# Fitting a nanobody to a DUF2849 protein

The target was a DUF2849 domain-containing protein from Enhygromyxa salina, and the binder was a 116-residue nanobody. Every structure and effect on binding here came from a computer prediction, and none was measured.

Target sequence: MKLWIITGSATESGAPIYLQTNNRWTHKLSAGHPIASEAERQSLLDAAKAQQRKVCDPYWIEVRRAELGHLAPVSLREKIRAEGPTISLVSTPFSSTTPASRPAAASA

Starting nanobody: EVQLVESGGGQVETGGSLRLSCQASGSTSSIELMAWFRQRPGKEREFVATIRIYSGETTYGSSVKGRFTISRDNAKSTVYLQMNSLKPEDTAVYYCYARLFYGFSWGQGTQVTVSS

Predicted complex (target, then binder):
């Protein structure tokens, strides 16, 4: 049985977000609402498109239940997007207040 | 990694027009979508317009639909926002945004001021 989740870019931050129940959103794909029906998938996508204050460019992705029952994306692209640098150490505060002697140092 | 630079902001009278530009540089082949957001004084950031780089499909925020047009020039790695019939409520800092294959990037913003 195929499962889906609604995702998009958070309007406030640009980071990936995943639809939960009651028009709530989470940054954690594993806490998203799995959808098993194409009719429900389309209905929830349409509802997400109306939430322009919360989400930008919503779309659905296929997910599966991994070992231990947590949700995981089927595609590598969406797995990287859910786990990627939006939650990494790239945003540490040291990079902007000391001499910016090289662009690569700005990542710190 | 992608850098975004906005330009074209400024002051204009009610009913006037402005054209914003956002030029992307760096790993621009990884860009899937570009968009404009804005932040009005005392308000949260809001979506203005999007364009999908592959398909050219566009979407618009309800408050700007019919007045603003997003377009792209892929050869220049640039998107534009044509803003017509401007209103004082359109006064905001406008931010360019890119969704990459596995990340995202913001520009620093350009001020648009619409006077009565």
């Amino acid at each position: 049985m195929k499962l889906w989740i609604i995702t998009g870019s958070a309007t406030e931050s640009g980071a990936p977000i995943y639809l939960q129940t009651n028009n709530r959103w989470t940054h954690k794909l594993s806490a998203g609402h799995p959808i098993a029906s194409e009719a429900e998938r389309q209905s929830l996508l349409d509802a997400a498109k109306a939430q322009q204050r919360k989400v930008c460019d919503p779309y659905w992705i296929e997910v599966r239940r991994a070992e231990l029952g947590h949700l995981a994306p089927v595609s590598l692209r969406e797995k990287i997007r859910a786990e990627g640098p939006t939650i990494s150490l790239v945003s540490t505060p040291f990079s902007s207040t000391t001499p910016a002697s090289r662009p690569a140092a700005a990542s710190a | 990694e992608v850098q975004l630079v906005e330009s074209g902001g400024g002051q204009v009278e009610t009913g006037g027009s402005l054209r914003l530009s956002c030029q992307a540089s760096g790993s621009t082949s990884s860009i899937e979508l570009m968009a404009w957001f804005r932040q009005r004084p005392g308000k949260e950031r809001e979506f203005v317009a999007t364009i999908r780089i592959y398909s050219g499909e566009t979407t618009y925020g309800s408050s700007v639909k019919g007045r603003f047009t997003i377009s792209r020039d892929n050869a220049k790695s640039t998107v534009y926002l044509q803003m017509n019939s401007l209103k004082p409520e359109d006064t905001a800092v406008y931010y360019c945004y890119a969704r990459l294959f596995y990340g995202f990037s913001w520009g620093q913003g350009t001020q648009v001021t619409v006077s009565s």

Residues are numbered sequentially along each chain, without an antibody numbering scheme.

The starting design used both its CDR loops and its framework. Binder Leu33, Arg52 and Arg99 surrounded target Asp57, the two arginines forming salt bridges, while framework Phe37 and Phe47 lay against target Cys56. Binder Tyr97, Phe104 and Trp106 covered the target's Ser13–Ala15 stretch. On a target helix, Arg77 met binder Glu32 and Phe101.

Each variant was compared with the reference, the best design up to that point.

## The salt bridges and the CDR3 aromatics

With E32D/R52Q/Y102W installed, the nanobody was predicted to bind about as well as the starting design, which remained the reference. The pose shifted, but binder Asp32 kept the salt bridge to target Arg77, and Gln52 replaced the one to target Asp57 with a hydrogen bond. Binder Trp102, like the tyrosine, only grazed target Ile80. Preserving both polar links may have been enough.

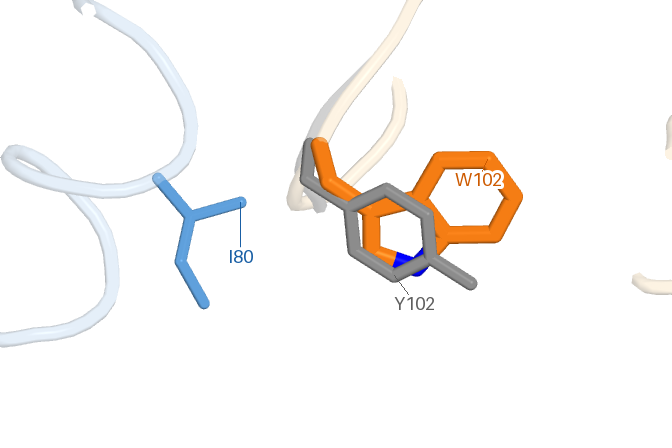
Y102W beside target Ile80, with the old side chain in gray, the new one in orange and target residues in blue. Throughout, dashed lines are the polar contacts of just the one model drawn; the description keeps to bonds found in a majority of the models.

In terms of predicted binding, Y97F/L100F/F104W surpassed the reference and took its place. In a shifted pose, binder Phe97 gave up the tyrosine's hydrogen bonds but stayed against target Gly14, and Phe100 reached target Ala104, where leucine had no steady partner. Binder Trp104 extended the old packing on target Gly14 and Ala15 to Pro16 and Arg102, adding hydrogen bonds to the backbone of Ser13, Ala100 and Arg102. Tryptophan's broad ring and NH donor plausibly suit such exposed backbone, though the three substitutions share the credit.

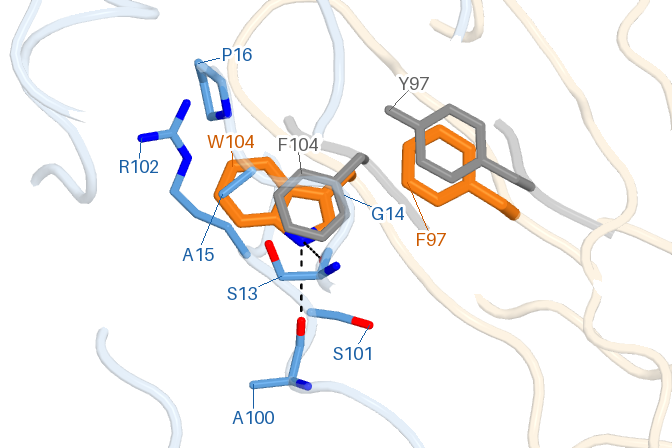
F104W and Y97F with target Ser13–Pro16 and Ala100–Arg102.

Introducing L33R/F100I/W104F sharply lowered the predicted affinity. The model could not place this variant reliably, so its contacts are unknown. It altered the binder residues touching target Asp57, Ala104 and the Gly14 patch at once, leaving the cause unresolved.

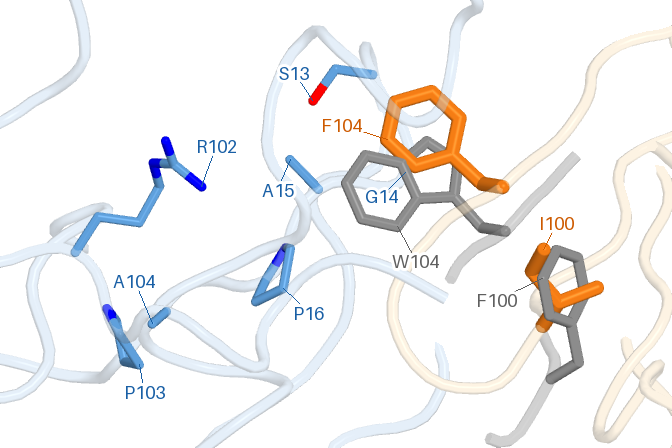
W104F and F100I with target Ser13–Pro16 and Arg102–Ala104.

## Around target Cys56 and Asp57

T50Q appeared to help binding in the model and was carried forward. Binder Thr50 had only brushed target Cys56, whereas glutamine lay against target Asp57 and hydrogen-bonded to it. A backbone hydrogen bond between binder Ser62 and target Gln52 disappeared. The amide side chain probably filled this spot better than the short, branched threonine.

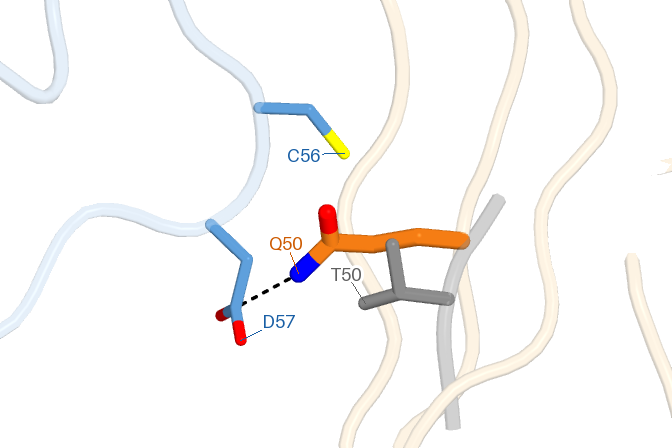
T50Q beside target Cys56 and Asp57.

For L33R alone, the prediction was much weaker binding, with no dependable pose. Binder Leu33 had rested on target Asp57, and a positive charge beside an aspartate might look attractive. However, binder Arg52 and Arg99 already paired with that carboxylate, so a third arginine may have brought crowding and repulsion.

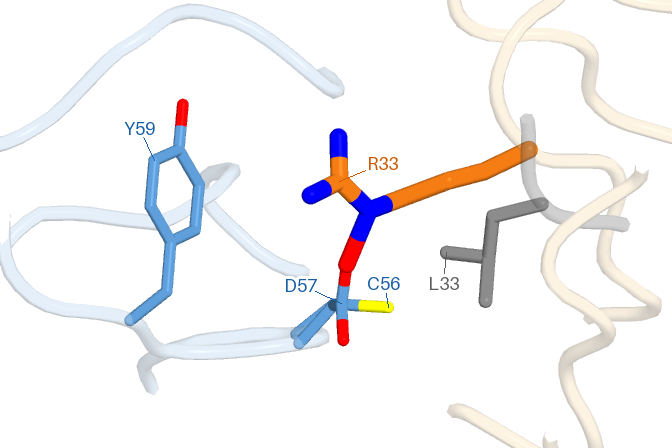
L33R with target Cys56, Asp57 and Tyr59.

## CDR3 and its neighbors across the interface

With R99L/Y102S/S105N in place, the nanobody was expected to be a far poorer binder. It adopted a different pose, with binder Leu99 against target Ile80 and Arg81, having lost the arginine's salt bridge to target Asp57 and hydrogen bond to Ser9. Binder Ser102 gave up tyrosine's packing on target Ile80, and Asn105 only skimmed target Ser96. Arg99 had sat near the like charges of target Arg77 and Arg81, but its polar bonds may have outweighed that cost.

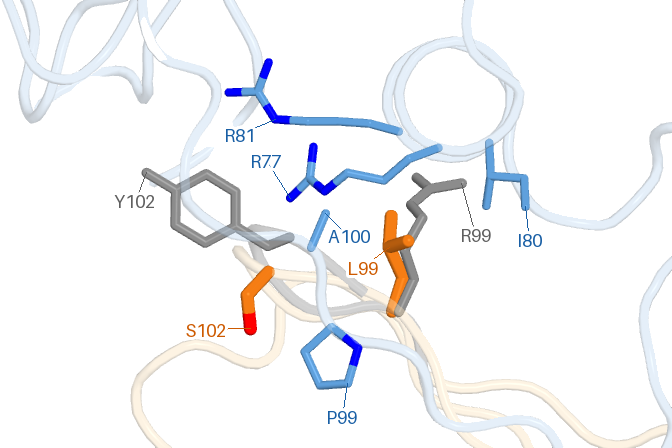
R99L and Y102S with target Arg77, Ile80, Arg81, Pro99 and Ala100, the old binder laid onto the new pose.

As modelled, L33R/R99Q/W104N left the nanobody far behind the reference, without a credible placement. Binder Gln99 could not form a salt bridge with target Asp57, and Asn104 had no ring to cover target Gly14–Pro16. Because L33R was already damaging alone, this says little about the other two substitutions.

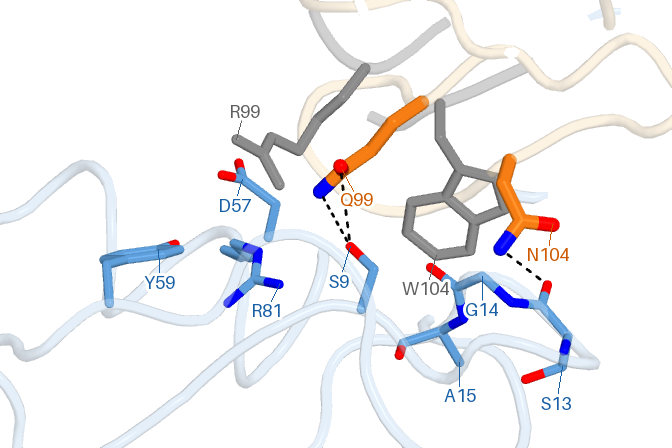
W104N and R99Q with target Ser9, Ser13–Ala15, Asp57, Tyr59 and Arg81.

Introducing L33A/Q50T/F101I reduced the computed affinity. Binder Ala33 and Thr50 hardly reached target Asp57, while Ile101 preserved the packing on target Arg77. Binder Arg52 and Phe100 gained contacts, but Arg99 lost its hydrogen bond to target Ser9 and its packing on Asp57. Shortening two side chains probably left the aspartate less well enclosed.

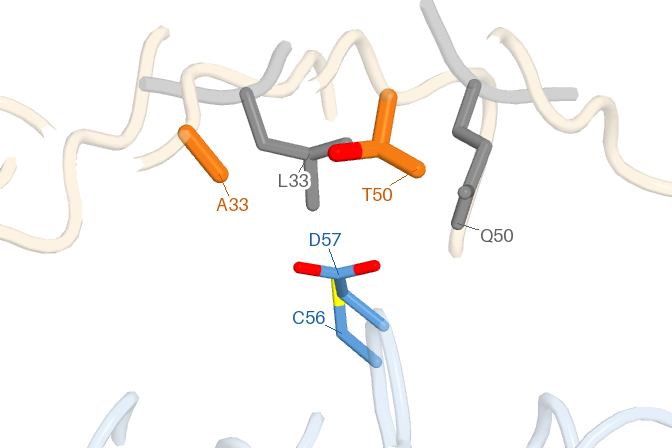
Q50T and L33A beside target Cys56 and Asp57.

## The patch around target Gly14

F97Y/F100L/W104F looked very harmful to predicted binding and produced no trustworthy pose. It restored the three original CDR3 residues while keeping binder Gln50. In the reference, Phe97 and Trp104 had together covered target Ser9 and Gly14–Pro16. The result supported the earlier gain from this trio without separating its members.

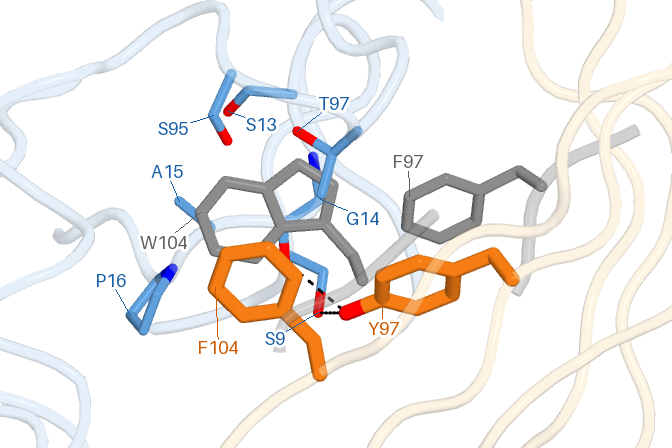
W104F and F97Y with target Ser9, Ser13–Pro16, Ser95 and Thr97.

The computed verdict on F97I/F100Y/W104F was a large loss, again with no reliable placement. Binder Ile97 removed a flat ring from target Ser9 and Gly14, and Tyr100 changed a residue only lightly touching target Arg77. Phe104 lacked the ring NH that could bond to the target backbone. W104F recurred in these losses, making it a suspect, but it was never tested alone.

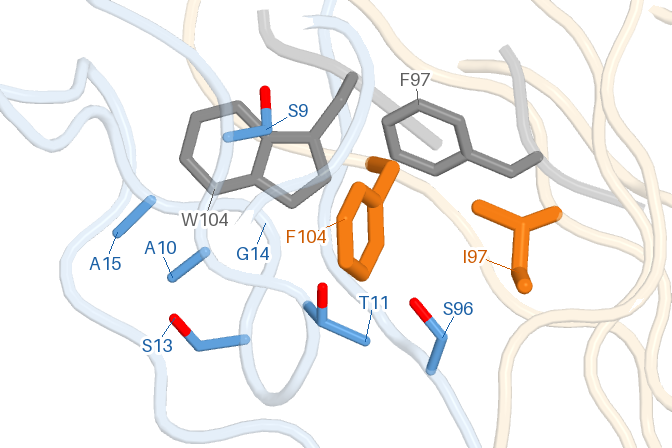
W104F and F97I with target Ser9–Thr11, Ser13–Ala15 and Ser96.

## Target Cys56 and the binder's CDR2 and CDR3

With Q50N installed, the nanobody was predicted to bind better, and it became the reference. Binder Asn50, one methylene shorter, gave up the hydrogen bond to target Asp57 and settled against Cys56. That bond was evidently dispensable. A snugger fit is one possibility, but the contacts alone do not explain the gain.

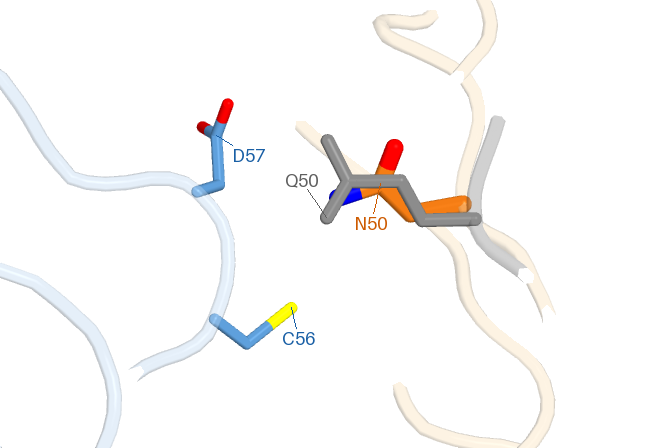
Q50N beside target Cys56 and Asp57.

For predicted binding, R99H/W104A/S105Y fell far short of the reference, and its pose was uncertain. Histidine is shorter than arginine and mostly neutral, so binder His99 was unlikely to link target Ser9 and Asp57. Ala104 removed the ring covering target Gly14–Pro16, while Tyr105 added bulk where serine had just touched target Ser101. Any of these could have contributed.

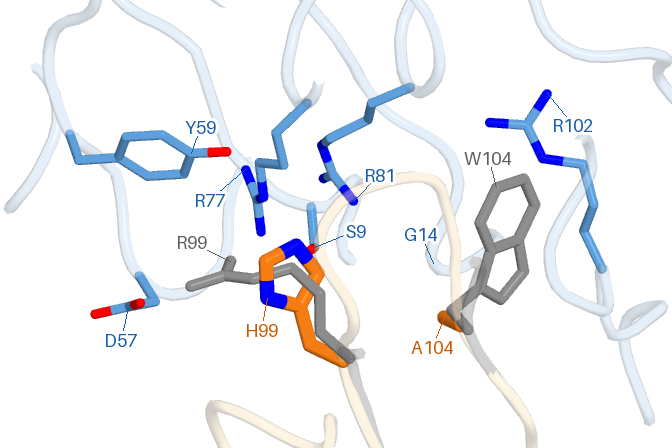
W104A and R99H with target Ser9, Gly14, Asp57, Tyr59, Arg77, Arg81 and Arg102, the variant laid onto the earlier design's pose.

## The target's tail, helix and Asp57 loop

Introducing G103S left the predicted affinity about the same, and it was not kept. Binder Ser103 hydrogen-bonded to the backbone of target Arg102 and Pro103, which glycine had merely brushed. Bonds to this probably flexible tail may do little more than replace bonds to water.

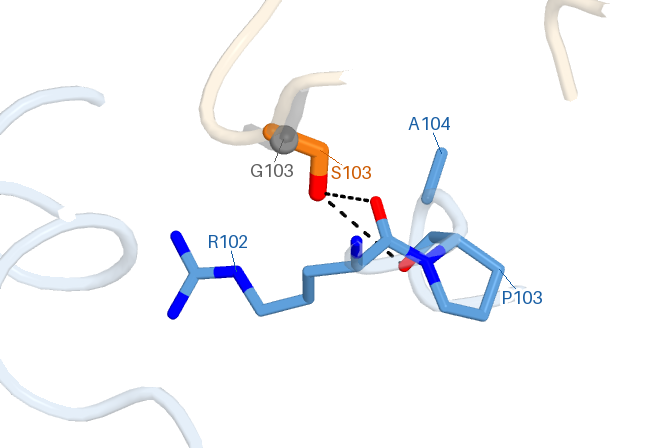
G103S beside target Arg102, Pro103 and Ala104.

L33T/F101I/Y102D seemed to hurt binding in the model. Binder Thr33 scarcely met target Asp57, Ile101 lost a backbone hydrogen bond to target Arg77, and Asp102 lost the tyrosine's packing on target Ile80 and Ala104. New contacts from binder Arg52 and Arg99 apparently did not compensate. A small, charged side chain is probably a poor partner for that nonpolar pair.

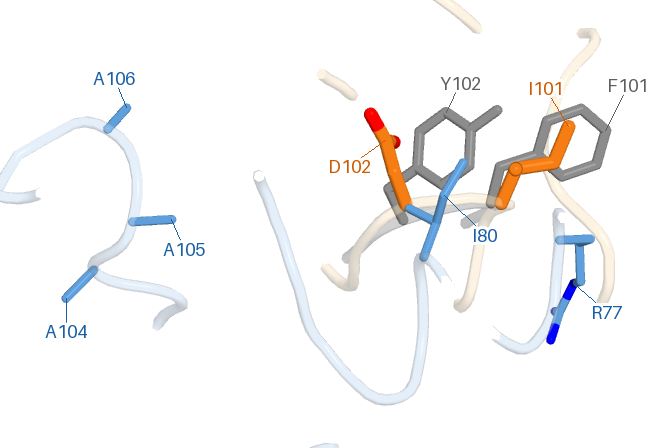
Y102D and F101I with target Arg77, Ile80 and Ala104–Ala106.

The forecast for L33I/R99A/F101L was much weaker binding, and no convincing pose emerged. Binder Ile33 and Leu101 kept nonpolar side chains at the positions facing target Asp57 and Arg77, whereas Ala99 could make none of the arginine's polar bonds. That makes R99A the likeliest cause, though it was not isolated.

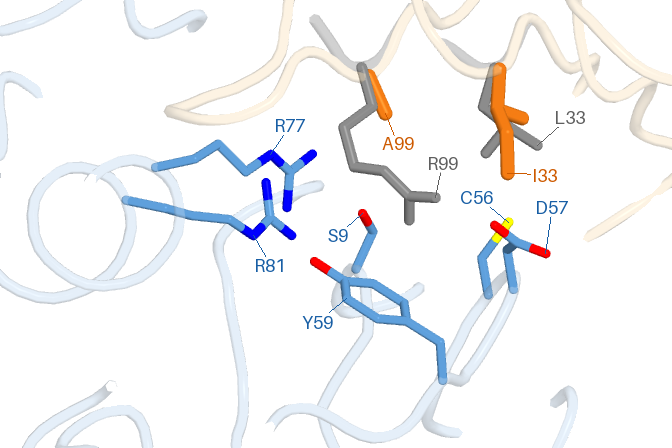
R99A and L33I with target Ser9, Cys56, Asp57, Tyr59, Arg77 and Arg81, the variant laid onto the earlier design's pose.

With L33P/T59D/F100P installed, the nanobody was expected to bind far worse and could not be placed with confidence. The prolines replaced binder residues resting on target Asp57 and on Pro103 and Ala104, and may have distorted both loops. Binder Asp59 added a charge where threonine had only slight contact with target Gln52.

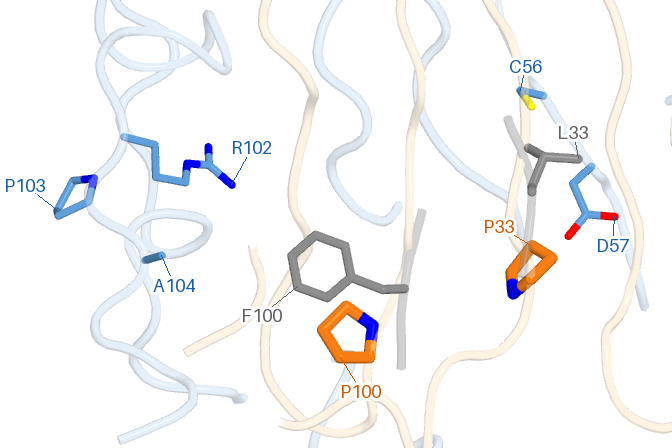
F100P and L33P with target Cys56, Asp57 and Arg102–Ala104.

## What this target asks of a binder

The best design carried T50N/Y97F/L100F/F104W. It had a confidently modelled interface and was predicted to bind far better than the starting nanobody.

Best design: EVQLVESGGGQVETGGSLRLSCQASGSTSSIELMAWFRQRPGKEREFVANIRIYSGETTYGSSVKGRFTISRDNAKSTVYLQMNSLKPEDTAVYYCFARFFYGWSWGQGTQVTVSS

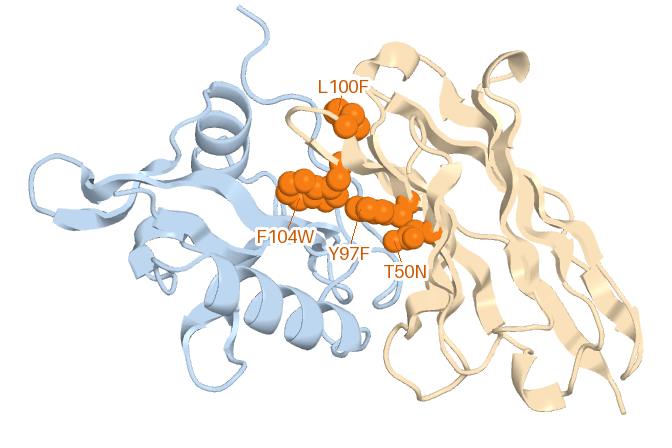
The whole final complex, with the target in pale blue, the binder in pale orange and the side chains that differ from the start as orange spheres.

The predictions favor a broad aromatic surface over target Ser9 and Ser13–Pro16, supplied by binder Phe97, Trp104 and Trp106, with Phe100 against the target's tail. Around target Cys56 and Asp57, they favor Leu33, Arg99 and an amide at binder position 50, preferably asparagine, beside framework Phe37 and Phe47. At the target helix, the best design kept an acid at binder position 32 and aromatics at 101 and 102.

Binder positions 32, 52, 102 and 103 tolerated the polar or similar replacements in the neutral variants, and extra hydrogen bonds did not guarantee a gain. The predictions argue most directly against arginine at position 33. Every variant that replaced Leu33, Arg99 or Trp104 also fared worse, although the evidence for the latter two came entirely from combined substitutions.